Reshaping a minibinder for an XRE family regulator

We start with a minibinder of 85 residues that lays its first helix against the target, with a distant loop reaching in alongside. The target is an XRE family transcriptional regulator from Lactobacillaceae, possibly just one domain of it. All the structures and outcomes here are model predictions, untested by experiment.

Here is the target: MPEQTIEDVALEIEIKYKTALSRHKISQKEMAEMLTTKSEKVTPSQVNHAIKGGNEPKSRRIRSQMAKILGIQ

And here is the starting design: GPPVDIFVNMIILQVRKLLGPMATDKVLEAYRDAGIKYYNSPEGRRRKAEIDALAERSGGYSSETMRELAKELIKKYPHILKLAN

Along the binder's first helix, Ile6, Met10 and Leu13 cover a largely nonpolar patch that includes the target's Ile26, Met34, Leu35 and Ile69. Binder Asn9 hydrogen-bonds to the target's backbone, and so does Tyr61 from the loop. We compare each mutant with the best design so far, which I call the parent sequence. Replacements are always in the binder.

We begin with Arg16 to Tyr, in the first helix, where the arginine forms a salt bridge with target Glu33. Seemingly, this mutant's predicted affinity is about the same as that of the parent sequence, which we keep. The tyrosine finds no lasting contact, suggesting that the arginine's bridge adds little overall.

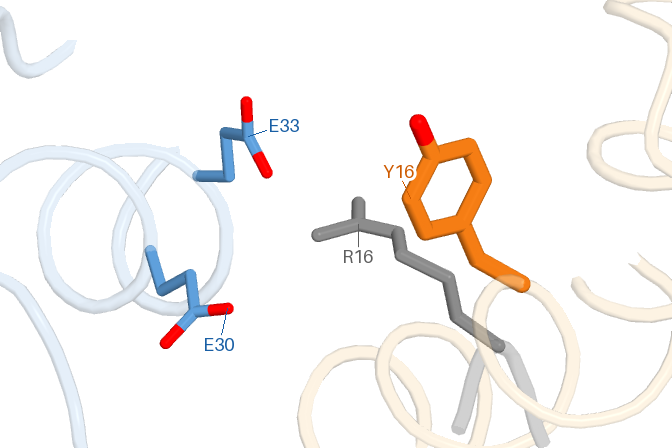
Arg16 to Tyr, with the old side chain in gray, the new one in orange, and target Glu30 and Glu33 in blue. Each close-up shows one of several predicted models, with close polar atoms joined by dashes; a bond that most other predictions lack is treated as absent in the text.

Next we combine Leu13 to Phe, Arg16 to Lys and Pro21 to Lys. Leu13 rests on target Ile26 and Glu30, Arg16 pairs with Glu33, and Pro21 sits in a loop with no stable contact. Taken together, these appear to be binding-neutral in the model, and none is kept. Phe13 lies against target Glu30 and Met34, neither lysine engages, and binder Met10 loses Met34. The ring may simply trade one contact for another.

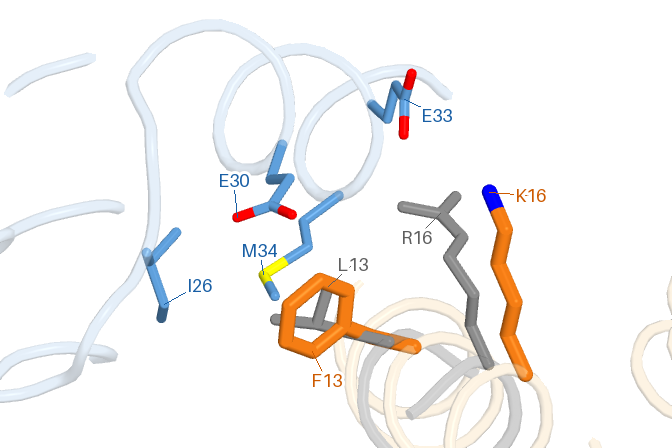
Leu13 to Phe and Arg16 to Lys, beside target Ile26, Glu30, Glu33 and Met34.

Now take Ile6 to Leu with Ser63 to Asn. Ile6 nestles against target Leu35 and Thr37, while Ser63, in the fourth helix, grazes His24. Against the parent sequence, this pair likely loses on predicted binding, by a wide margin. Leu6 keeps target Leu35 but exchanges Thr37 for Gln65 and Ile69, Asn63 hydrogen-bonds to the His24 backbone, and binder Tyr61 comes off target Lys68. Leucine's different branching may upset the fit, though we cannot separate the two replacements.

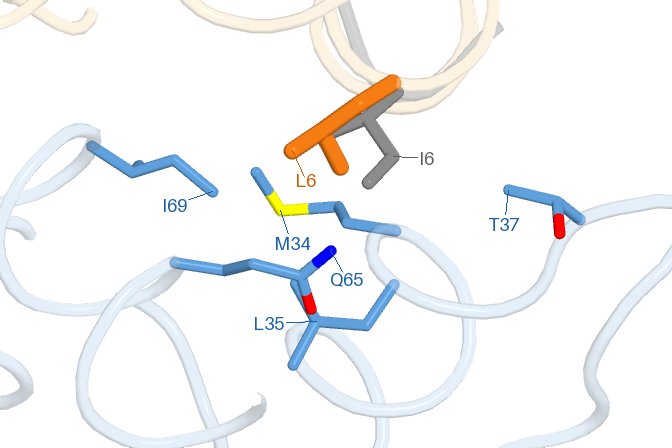
Ile6 to Leu, among target Leu35, Thr37, Gln65 and Ile69.

The next mutant carries Asp5 to Leu, Ile6 to Ala and Tyr61 to Val. Asp5 and Ile6 share target Thr37, Ile6 also meets Leu35, and Tyr61 leans on Lys68 while bonding backbone to backbone with Ile69. Its computed affinity seems far lower than that of the parent sequence. The model cannot place the binder reliably; plausibly, shrinking side chains in both helix and loop removes too much packing.

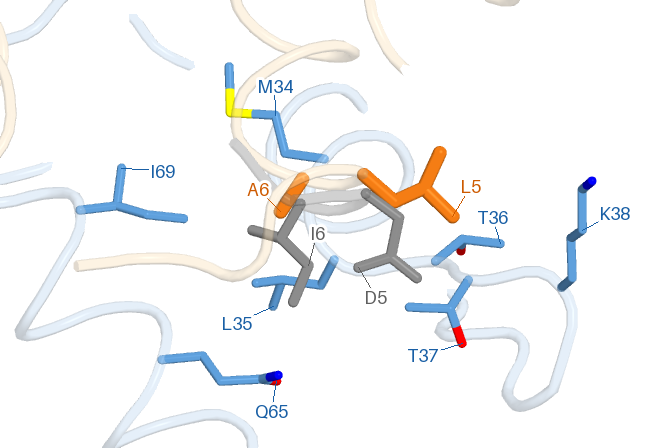
Ile6 to Ala and Asp5 to Leu, near target Leu35, Thr37 and Lys38.

Consider Ile6 to Arg, Leu13 to Val and Tyr61 to Asn, at positions whose target partners include Leu35, Ile26 and Lys68, respectively. As a set, they appear to strongly disfavor predicted binding. No dependable arrangement emerges. Arginine would bring a charge to a greasy surface, and the smaller residues would cover less of the target, so any of the three could contribute.

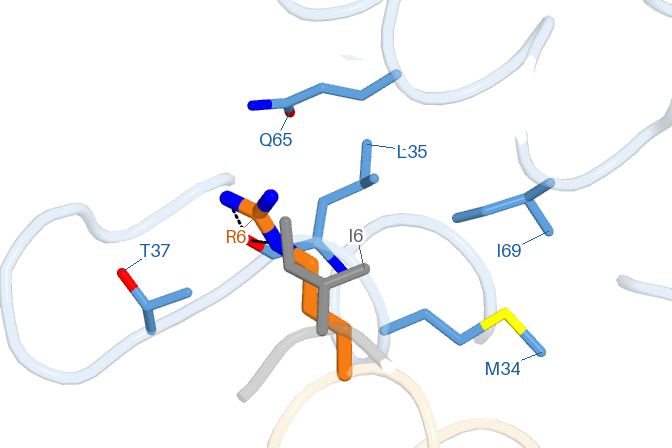
Ile6 to Arg, with target Met34, Leu35, Thr37 and Ile69.

We turn to Leu13 to Asp with Arg16 to Lys, changing the residues that face target Ile26, Glu30 and Glu33. Against the parent sequence, this mutant is expected to lose heavily on binding. Asp13 touches target Met34 but sits close to Glu30, Lys16 has no steady partner, and the binder shifts position. Repulsion between neighboring carboxylates is a likely cause.

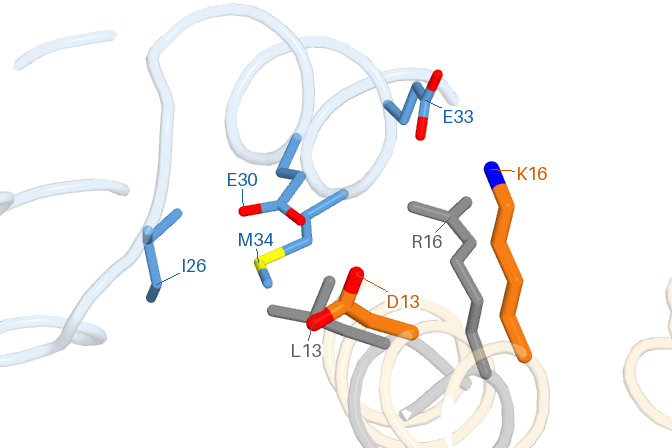
Leu13 to Asp and Arg16 to Lys, facing target Ile26, Glu30, Glu33 and Met34.

Now come Asn9 to Lys, Gly60 to Trp and Ser63 to Asp. Asn9 hydrogen-bonds to the backbone of target Met34 and Thr36, the loop residue Gly60 skims Lys68, Ile69 and Gly71, and Ser63 grazes His24. Seemingly, the modelled affinity is far below that of the parent sequence. The binder's placement becomes uncertain. Losing an amide that fits the target's backbone could matter, as could crowding in the loop.

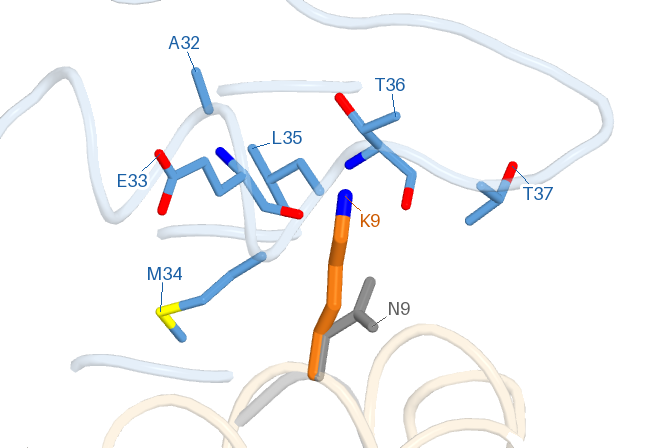
Asn9 to Lys, laid onto the earlier design's pose, near target Met34, Leu35 and Thr36.

Here is Arg16 to Lys alone, replacing the partner of target Glu33. Taken on its own, it appears to favor predicted binding, and this mutant becomes the parent sequence. Lys16 only brushes Glu33. It keeps a positive charge near an acidic surface, but so does arginine, and its contacts do not explain the gain.

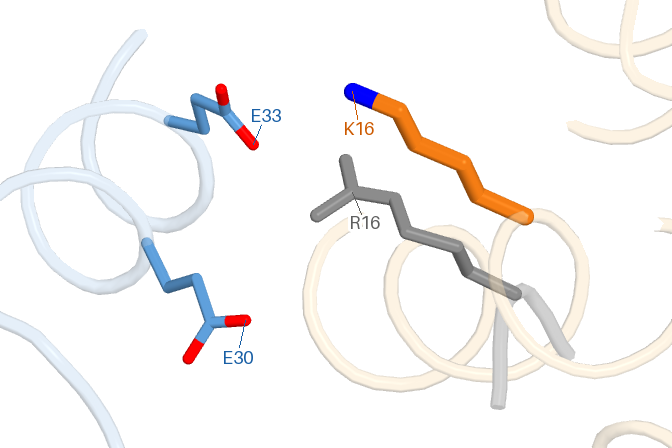
Arg16 to Lys, beside target Glu30 and Glu33.

On that background we try Lys17 to Glu, Gly60 to Trp and Tyr61 to Ile. Lys17, in the first helix, now forms a salt bridge with target Glu30, Gly60 skims Lys68 through Gly71, and Tyr61 lies on Lys68 and Ile69. Against the parent sequence, the trio likely loses badly on computed binding. There is no trustworthy complex to inspect, but charge reversal beside Glu30 and a distorted loop are both reasonable suspects.

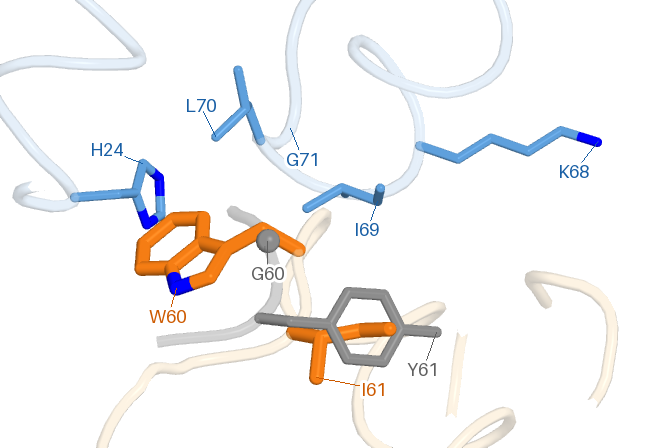
Gly60 to Trp and Tyr61 to Ile, with target His24 and Lys68 through Gly71.

Next are Met10 to Phe, Gly59 to His and Gly60 to Ile. Met10 sits on target Met34 and Ile69, and both glycines lightly touch the region around Leu70 and Gly71. The predicted affinity seems much lower than that of the parent sequence. Phe10 adds target Ile26, Ile60 presses on His24, Leu70 and Gly71, and His59 makes only glancing contact. Meanwhile, despite some gains elsewhere, binder Ile6 loses target Leu35 and binder Tyr61 loses Lys68. The added bulk may pry existing contacts apart.

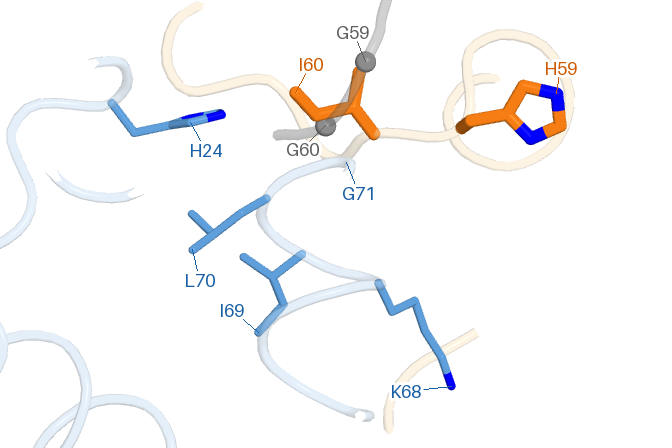
Gly60 to Ile and Gly59 to His, near target His24, Lys68, Leu70 and Gly71.

Take Asn9 to Thr, Gly60 to Glu and Tyr61 to Leu, altering the residue bonded to target Met34 and Thr36 and the loop beside Lys68 and Ile69. Together, they appear to disfavor modelled binding sharply. No convincing placement is found. Threonine may be too short to reproduce asparagine's hydrogen bonds, although the loop replacements could equally be responsible.

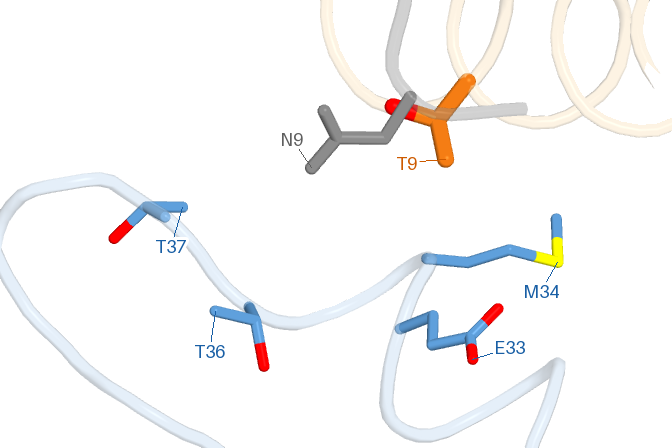
Asn9 to Thr, alongside target Glu33, Met34, Thr36 and Thr37.

Now we combine Pro2 to Val, Asp5 to Glu and Leu13 to Met. Pro2, just ahead of the first helix, hardly reaches target Gln65 and Ile69, Asp5 rests on Thr37, and Leu13 now lies on Glu30 and Met34. Against the parent sequence, this mutant likely wins on predicted binding, and all three replacements carry forward. Val2 meets target Lys68, Glu5 adds a hydrogen bond to the Lys38 backbone, and Met13 keeps leucine's partners. The extra reach may outweigh the loss of binder Lys17's salt bridge and of a bond from Ser63 to target His24, but no single replacement can take the credit.

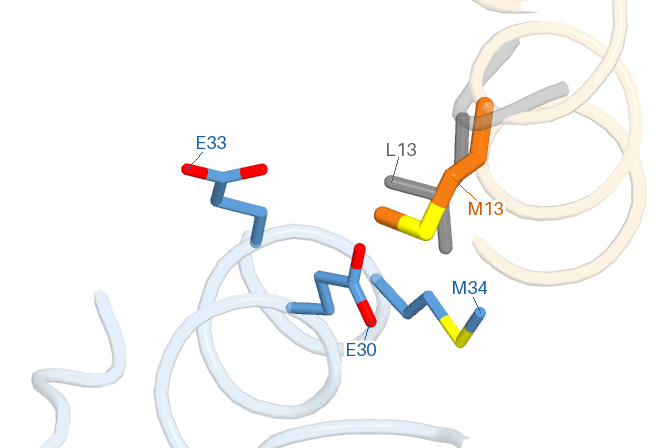
Leu13 to Met, against target Glu30, Glu33 and Met34.

From there we try Glu5 to Asn and Met13 to Glu. Glu5 holds target Thr37 and Lys38, and Met13 covers Glu30 and Met34. Seemingly, the computed affinity falls far below that of the parent sequence. Asn5 scarcely reaches Thr37, Glu13 approaches the target's Glu30 and Glu33, and binder Ile6 loses Leu35. Binder Lys16 and Lys17 gain salt bridges, evidently without compensating. As with aspartate at position 13, charge repulsion is a probable contributor.

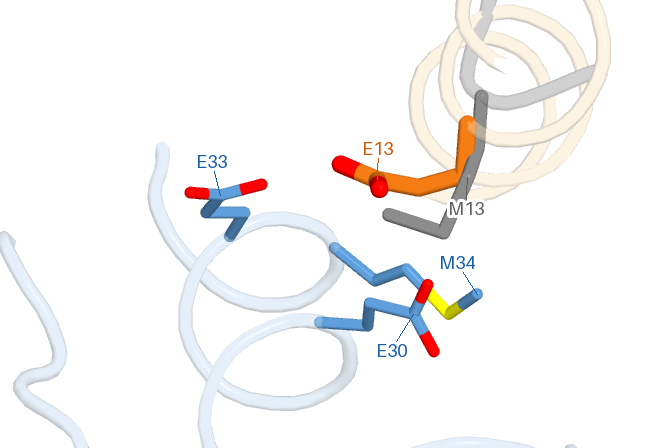
Met13 to Glu, next to target Glu30, Glu33 and Met34.

Consider Val2 to Asp, Ile6 to His and Tyr61 to Trp. Val2 touches target Lys68, Ile6 now meets Leu35 and Gln65, and Tyr61 spans Lys68 and Ile69. As a group, they appear to greatly disfavor predicted binding. The model leaves the binding geometry unresolved. Histidine may be too polar for its site or tryptophan too large, and we cannot tell which matters.

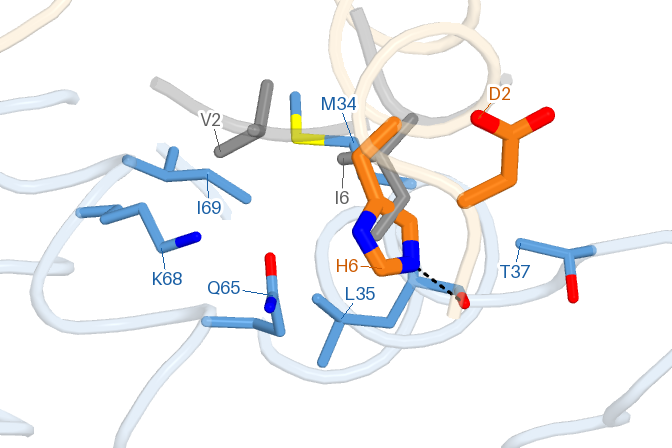
Ile6 to His and Val2 to Asp, among target Leu35, Gln65, Lys68 and Ile69.

The next mutant pairs Tyr39 to Phe, in the second helix, with Ser63 to Gln. Neither old residue has a persistent target contact at this stage. Against the parent sequence, the pair likely wins on modelled binding, and both are kept. Gln63 reaches target Ile26, while Phe39 stays unengaged. Binder Lys16 and Lys17 form salt bridges with target Glu33 and Glu30, and the backbone of binder Gly59 hydrogen-bonds to His24. The longer glutamine may help seat the binder, though an indirect effect of Phe39 remains possible.

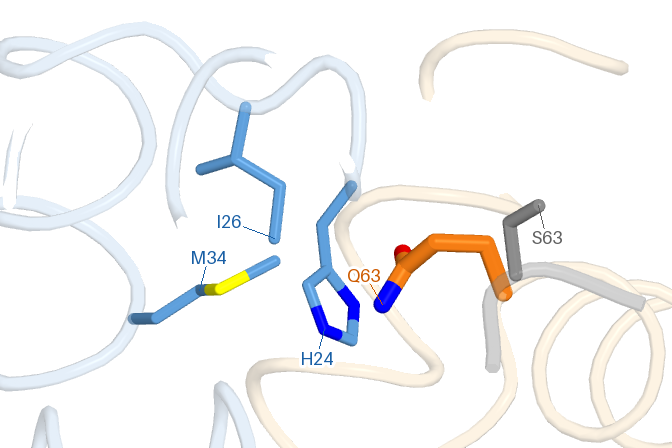
Ser63 to Gln, with target His24, Ile26 and Met34.

Now take Glu5 to Ala and Tyr61 to Arg. Glu5 engages target Thr37 and Lys38, and Tyr61 lies across Lys68 and Ile69. The predicted affinity seems far lower than that of the parent sequence. Ala5 keeps Thr37 but loses the hydrogen bond, and Arg61 bonds to the backbone of Lys68 and Ile69 without the ring's packing. Binder Ile6 also releases target Thr37, and Lys16 releases Glu33. Backbone bonds may be a poor substitute for aromatic packing, though the alanine could share the blame.

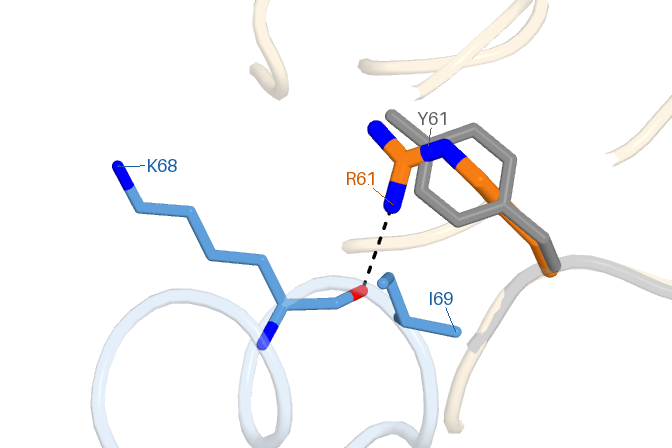
Tyr61 to Arg, beside target Lys68 and Ile69.

The best design therefore carries Pro2 to Val, Asp5 to Glu, Leu13 to Met, Arg16 to Lys, Tyr39 to Phe and Ser63 to Gln. It is predicted to bind far better than the starting design, and its interface is modelled with confidence.

Its sequence is: GVPVEIFVNMIIMQVKKLLGPMATDKVLEAYRDAGIKYFNSPEGRRRKAEIDALAERSGGYSQETMRELAKELIKKYPHILKLAN

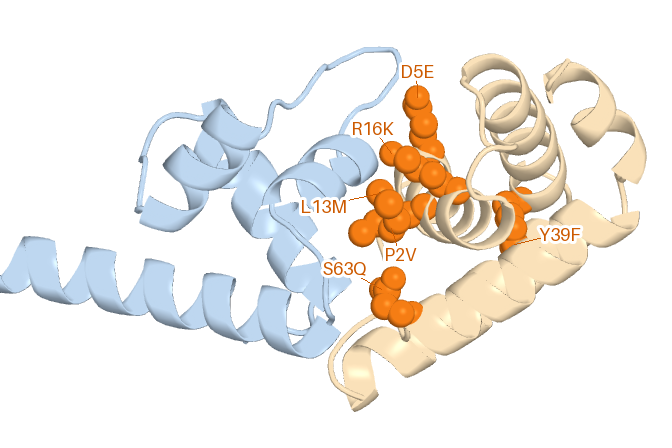
The whole final complex, with the target in pale blue, the binder in pale orange, and side chains that differ from the start as orange spheres.

So what does this target want? The predictions favor a helix that presents nonpolar side chains, Ile6, Met10 and Met13, to the target's Met34, Leu35 and Ile69, with binder Asn9 and Glu5 hydrogen-bonding to the nearby backbone. They favor lysines at binder positions 16 and 17, facing target Glu33 and Glu30, although a salt bridge alone is a poor guide to the outcome. Beyond the helix, they favor glycines at 59 and 60, Tyr61 and Val2 against target Lys68, and Gln63 reaching target Ile26.

They argue against acids at position 13, bulk in the glycine loop, and giving up Ile6, Asn9 or Tyr61. Those warnings all come from combined replacements, so each is an inference. The broader suggestion is to preserve the central packing and backbone hydrogen bonds, and to seek added contacts at the edges.